# Minibinder substitutions against a bacterial Activator of Hsp90 ATPase homologue 1/2-like C-terminal domain-containing protein

Target sequence: MTTFSTKRAIPASPSSVFAAFQNPDRLARWWGPHGFTNTFETFEFQPGGKWVFSMHGPDGKTYPNESMFVSIVPNSEIVIRHVCQPHFQLTITLQEHPAGTLLAWEQAFDDDSVANAIRHIVETANEQNLDRLCAEVQSDALSAS

Starting minibinder sequence: SLSLGEKMKKMAELAKLYKKLEGLNEELKELEEEEAEADGMDKAEVKRKITANMDKHFPVIDDIFQVSQ

Predicted starting complex, target first:
Amino acid sequence: MTTFSTKRAIPASPSSVFAAFQNPDRLARWWGPHGFTNTFETFEFQPGGKWVFSMHGPDGKTYPNESMFVSIVPNSEIVIRHVCQPHFQLTITLQEHPAGTLLAWEQAFDDDSVANAIRHIVETANEQNLDRLCAEVQSDALSAS
Amino acid sequence: SLSLGEKMKKMAELAKLYKKLEGLNEELKELEEEEAEADGMDKAEVKRKITANMDKHFPVIDDIFQVSQ
Repeated sequence: MTTFSTKRAIPASPSSVFAAFQNPDRLARWWGPHGFTNTFETFEFQPGGKWVFSMHGPDGKTYPNESMFVSIVPNSEIVIRHVCQPHFQLTITLQEHPAGTLLAWEQAFDDDSVANAIRHIVETANEQNLDRLCAEVQSDALSAS
Repeated sequence: SLSLGEKMKKMAELAKLYKKLEGLNEELKELEEEEAEADGMDKAEVKRKITANMDKHFPVIDDIFQVSQ
């Protein structure tokens, strides 16, 4: 099992960051690396719930995605099982921090050879995805003022 | 189960796709090294090149998974 791990300090409360996952319109805006958009078919944001959607790449190609929410602890943890290829489990934890939230992103792949072949692109995409999350959270804070 | 001939064709196609992926990964590594040293507008241009490289990865990875099924 190969795991890609990263962390991000986000200047917003854990509840503010969690809300960006819970709201399907918001999640669809920021999920994926730069240039990706999303169309959700099913979004059951609860333990055991389905998350079925299409990712639309900047190349014009559409990538179907099927995932499941393994567990959800409000404001604290989201565990996602990627059911389509590549097979992985993503654990996102939100910890209160003096600067706001410390988000941990841990992506565990079932197949080590697959993970090693795509490591560089996936790690780069994960950082871009977290950049988009930060922007989404900051944009919401400005709108709420 | 797949015949020996079908297995050999699958393995040959996967080898081609993984070789293409390796080349894209090597280019991406070089671009990320350039990004670390770039500033201002040069950094923005390198970031655009990184995005273009990543766009080439996604269909190759998708093809790998379809052939593997």

All structures and binding outcomes described here were computed rather than measured.

## 1. Mutant L28Y

Carrying L28Y, the binder was predicted to interact more strongly than the starting design. In helix 1, leucine had rested against target H120, whereas tyrosine hydrogen-bonded to target T124. This bond may have outweighed the H120 contacts lost by binder K29 and E32. The mutant became the parent sequence.

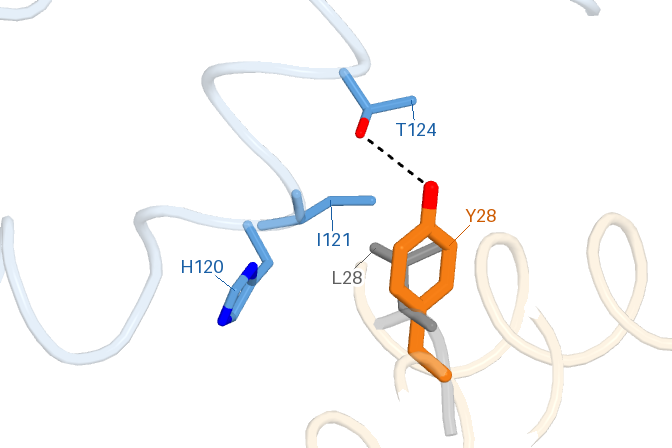
L28Y near target H120, I121 and T124, with the old side chain gray, the new one orange and target residues blue. Each close-up shows one of several predicted models, with close polar atoms joined by dashes; only those that persist from model to model count as bonds in the text.

## 2. Mutant H57A/D62H

H57A with D62H improved predicted affinity. In helix 2, the small alanine preserved contact with target I121, although binder M54 lost its own. Histidine at 62 still lay against target Y63 but gave up aspartate's salt bridge to target K61. The contacts did not explain the gain. Both substitutions were retained.

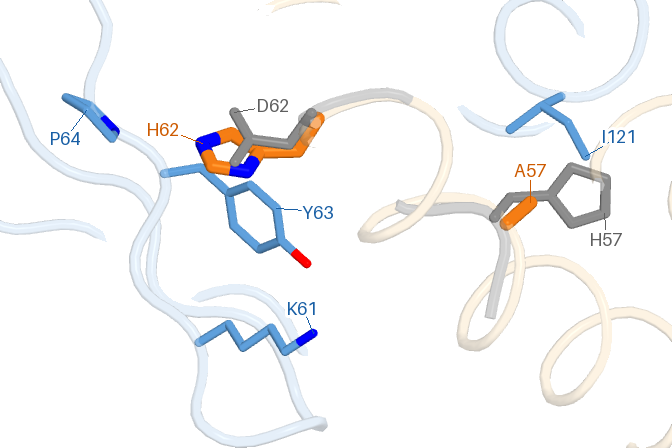
D62H and H57A with target K61, Y63, P64 and I121.

## 3. Mutant I50S/A57T/F65L

Modelled binding of the I50S/A57T/F65L mutant was far inferior to that of the parent sequence. These helix 2 positions had respectively grazed target T124, contacted I121 and covered Q85, P86 and V114. No reliable binding arrangement emerged, leaving the cause unresolved, and the mutant was discarded.

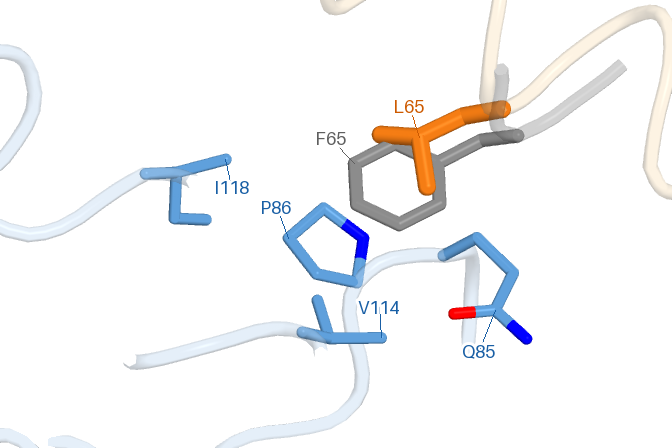
F65L beside target Q85, P86, V114 and I118.

## 4. Mutant G23A/N25T/P59S

Upon G23A, N25T and P59S, the complex was predicted to form more readily. Position 23 remained without stable target contact, while position 25 traded a hydrogen bond to the target A117 backbone for packing against H120. Serine at 59 kept proline's contact with target K61 and added hydrogen bonds to K61 and, through the backbone, target Y63.

Unlike proline, serine has a hydroxyl and a backbone NH, which plausibly suited this target strand, although its contribution was not isolated. All three substitutions were carried forward.

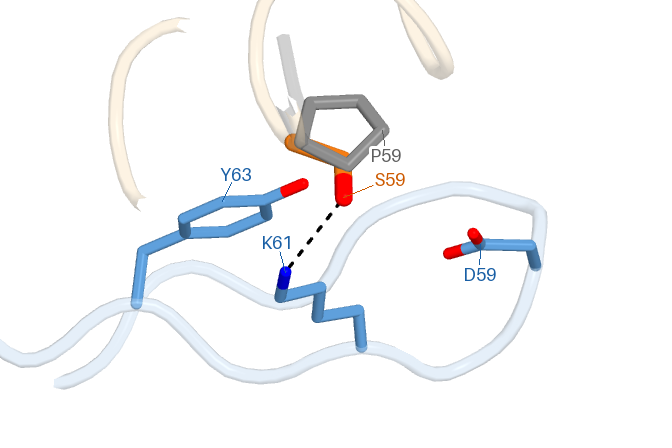
P59S with target D59, K61 and Y63.

## 5. Mutant T51F/F65L

Versus the parent sequence, T51F/F65L was probably the weaker binder in the model. Phenylalanine at 51 packed against target H34, which threonine had only brushed. Leucine at 65 kept target Q85 and P86 but lost V114. Binder M54 also lost target I121, and binder D55 a hydrogen bond to the target D59 backbone, suggesting a small shift of helix 2. Neither substitution was kept.

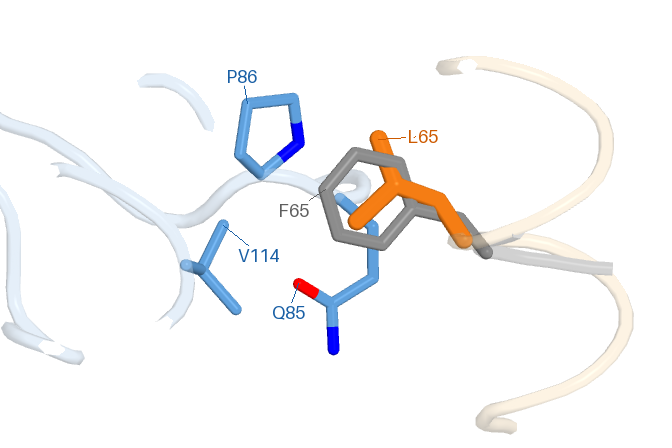
F65L with target Q85, P86 and V114.

## 6. Mutant Y28L/F58L

With Y28L and F58L, the computed interaction was much stronger than that of the parent sequence. The restored leucine at 28 packed against target H120 and T124 without tyrosine's hydrogen bond, and binder E32 regained its bond to H120. At 58, phenylalanine had contacted target P33, F36, Y63, I121 and A125, while leucine kept only F36 and I121.

Smaller side chains may have let the helices seat better, although tyrosine at 28 had helped in the starting background and neither substitution could be credited separately. This mutant became the parent sequence.

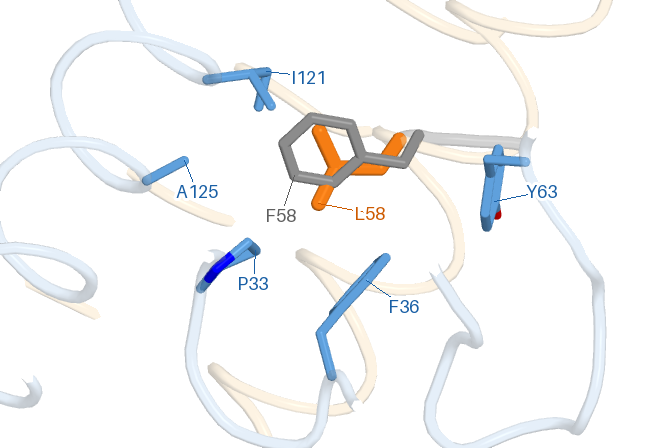
F58L among target P33, F36, Y63, I121 and A125.

## 7. Mutant T25V/A57N

Predicted affinity worsened with T25V and A57N. Valine kept threonine's contact with target H120 and added I121, while asparagine, like alanine, lay against I121. Placing a polar amide against this hydrophobic residue may have been costly, but the contacts showed no clear defect. The parent sequence was unchanged.

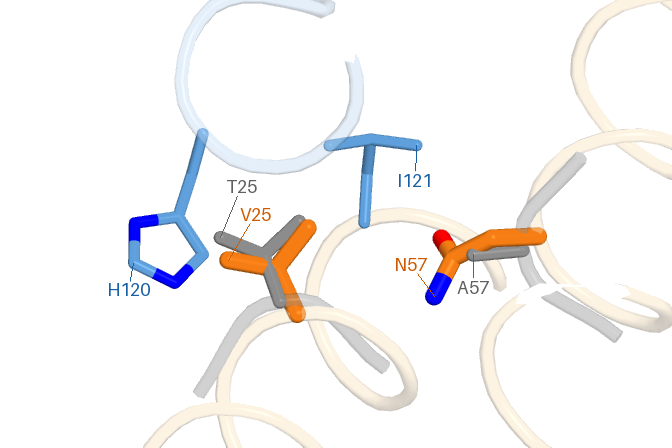
T25V and A57N beside target H120 and I121.

## 8. Mutant T25W/L58W/I61Y

The T25W/L58W/I61Y mutant was far inferior to the parent sequence in predicted binding. Binder T25 had contacted target H120, L58 had met F36 and I121, and I61 had met I118 and I121. Large aromatics may have overcrowded this surface, but no dependable complex was obtained to confirm it. The substitutions were dropped.

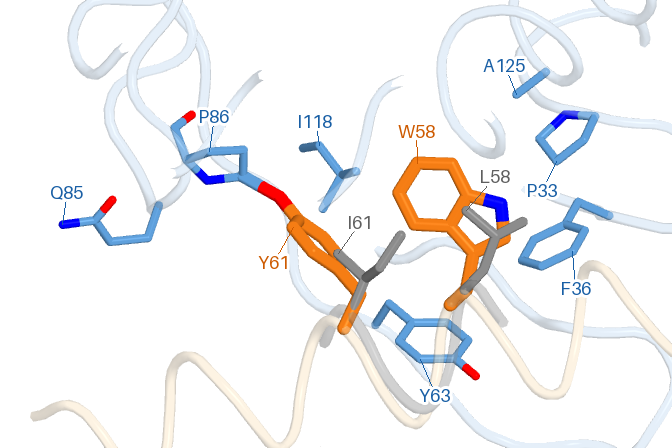
L58W and I61Y with target residues including F36, Y63, P86 and I118.

## 9. Mutant F65L

Upon F65L alone, the complex was predicted to form about as readily as before. Leucine retained target Q85 and P86 and lost V114, so neither the aromatic ring nor the V114 contact appeared essential here. This hinted that the other substitutions had driven the losses in mutants 3 and 5, although their backgrounds differed. F65 was retained.

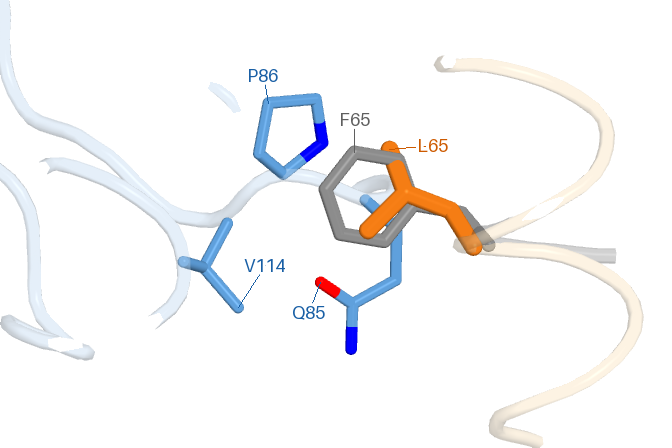
F65L next to target Q85, P86 and V114.

## 10. Mutant L21F/D55N/D63G

Relative to the parent sequence, L21F/D55N/D63G was expected to be the weaker binder. Phenylalanine at 21 packed against target I118 and I121, which leucine had scarcely reached. Asparagine at 55 kept target P58 and replaced a like-charge approach to target D59 with a hydrogen bond. However, glycine at 63 removed the salt bridge to target K61, and binder S59 lost its backbone bond to target Y63.

These losses, perhaps with glycine's tendency to loosen helices, may have outweighed the gains. The mutant was set aside.

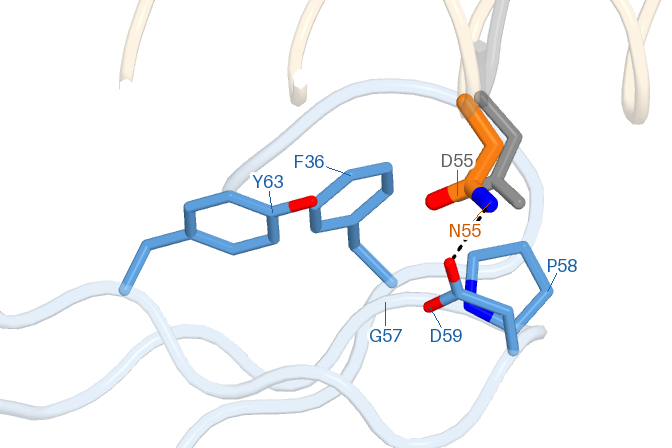
D55N with target F36, G57, P58, D59 and Y63.

## 11. Mutant A57Q/S59P/H62R

Carrying A57Q, S59P and H62R, the binder was predicted to interact far more weakly. Binder A57 had contacted target I121, while S59 and H62 had both engaged target K61 and Y63. Proline could not reproduce serine's hydrogen-bond donation, and arginine may have repelled K61. Without a trustworthy modelled complex, these explanations remained tentative. The parent sequence stood.

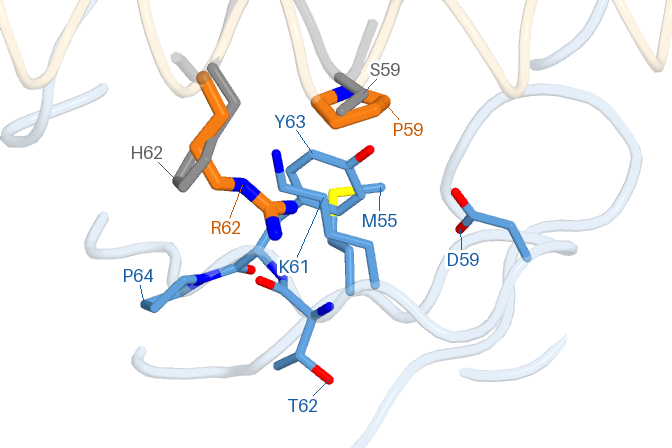
H62R and S59P, overlaid on the parent sequence's pose, near target D59, K61, Y63 and P64.

## 12. Mutant L21Y/S59D/F65I

L21Y, S59D and F65I together sharply worsened computed affinity. Tyrosine at 21 gained packing against target A117 and I121 and a hydrogen bond to the A117 backbone, while isoleucine at 65 lost target V114. Aspartate at 59 formed a salt bridge with target K61, but binder D63 lost its own, and the backbone bond to target Y63 disappeared. The new charge may therefore have merely displaced an existing pairing. None was adopted.

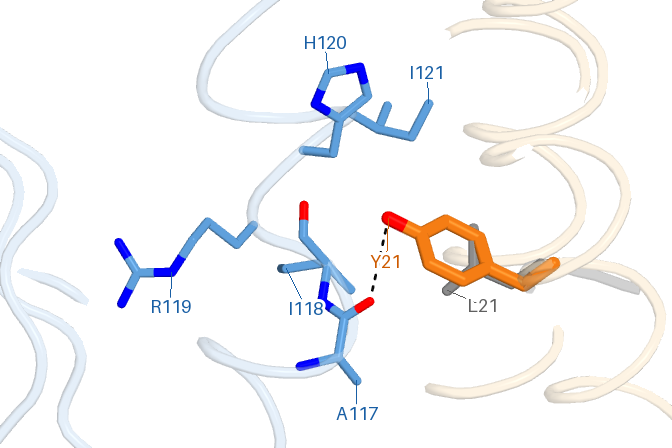
L21Y beside target A117, I118, H120 and I121.

## 13. Mutant A57V/I61W

Set against the parent sequence, A57V/I61W showed far inferior modelled binding. Valine kept alanine's contact with target I121. Tryptophan at 61 retained target I118 but left I121 for P86 and V114, while binder L58 lost I121 and F65 lost V114. The added bulk apparently pushed neighbouring side chains off their partners. The mutant was discarded.

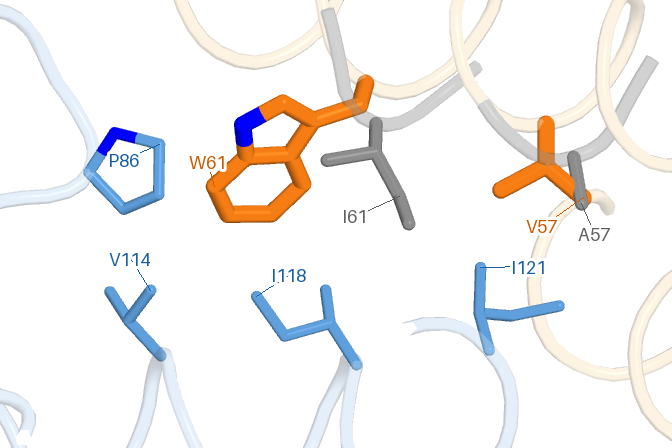
I61W and A57V with target P86, V114, I118 and I121.

## 14. Mutant K47R

Upon K47R, the complex was expected to form about as readily as that of the parent sequence. Neither side chain at this helix 2 position made lasting target contact, and the positive charge was conserved, consistent with the neutral result. K47 was kept.

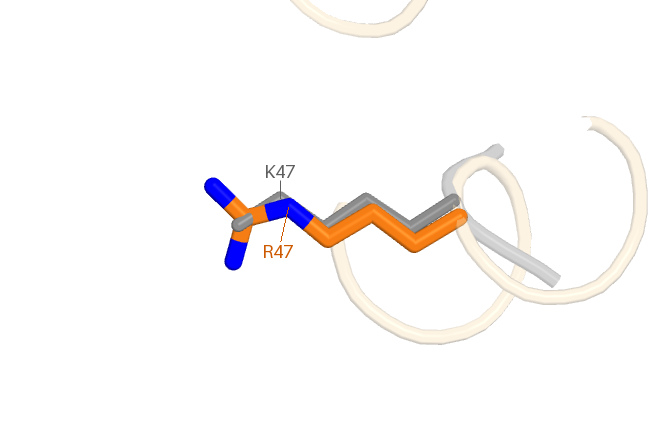
K47R, with no target residue close enough to be drawn.

## 15. Mutant L21W/F65T/Q69H

Versus the parent sequence, L21W/F65T/Q69H was predicted to be a much weaker binder. Binder L21 had skimmed target A117, I118 and I121, F65 had covered Q85, P86 and V114, and terminal Q69 had brushed Q85. Crowding at 21 or reduced hydrophobic surface at 65 was plausible, but no convincing binding arrangement was found. The substitutions were dropped.

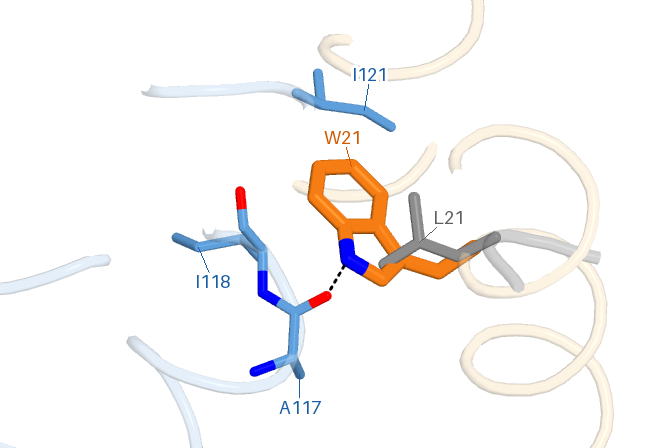
L21W near target A117, I118 and I121.

## 16. Mutant A57Y/F65Y

With A57Y and F65Y, the computed interaction was far weaker than that of the parent sequence. Tyrosine added considerable bulk at 57, previously against target I121, and a hydroxyl at 65, previously against target Q85, P86 and V114. Either could have interfered, as the complex could not be modelled with confidence. The parent sequence was retained.

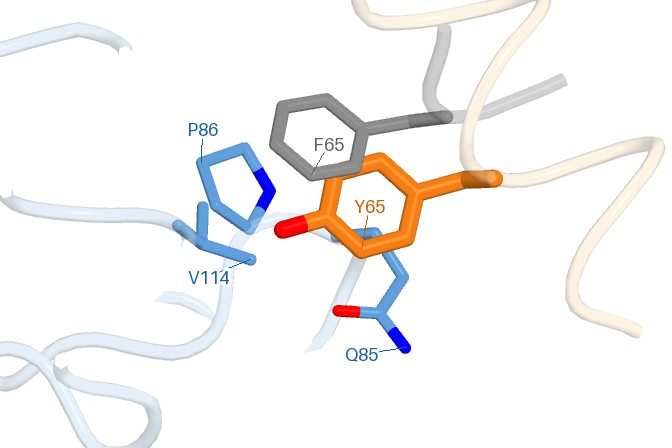
F65Y with target Q85, P86 and V114.

## Best design and target preferences

The best design was mutant 6, which differed from the start by G23A, N25T, H57A, F58L, P59S and D62H. It had a confidently modelled interface and was predicted to bind far better than the starting design.

Final sequence: SLSLGEKMKKMAELAKLYKKLEALTEELKELEEEEAEADGMDKAEVKRKITANMDKALSVIHDIFQVSQ

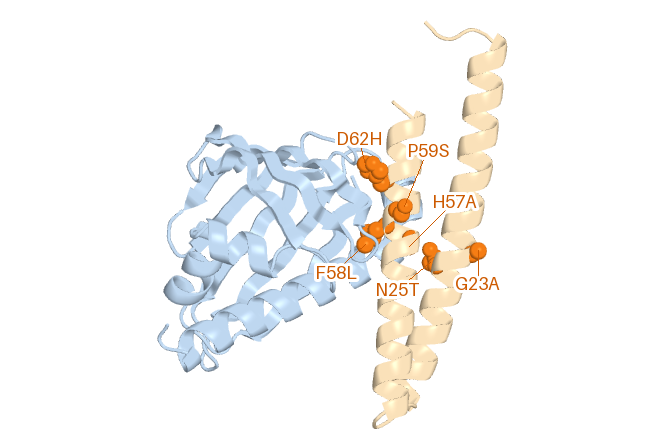
The whole final complex, with the target pale blue, the binder pale orange and side chains differing from the start as orange spheres.

The predictions favored compact nonpolar side chains around target I121, supplied by binder M54, A57, L58 and I61. Along the same target helix, binder Y18 contacted A117, T25, L28 and K29 packed against H120, and E32 hydrogen-bonded to H120 and T124. Binder position 65 accepted phenylalanine or leucine against target Q85 and P86.

At target K61 and Y63, the predictions favored a polar arrangement: a hydrogen-bonding serine at binder position 59, histidine at 62 and a salt-bridging aspartate at 63.

The predictions disfavored mutants that enlarged A57, placed aromatics at 21 or 61, replaced S59 or put polar side chains at 65. Because these substitutions came in combinations, their individual costs remained uncertain. Overall, the modelled target preferred a modestly sized hydrophobic core with an intact polar edge, and additional contacts alone did not ensure better predicted binding.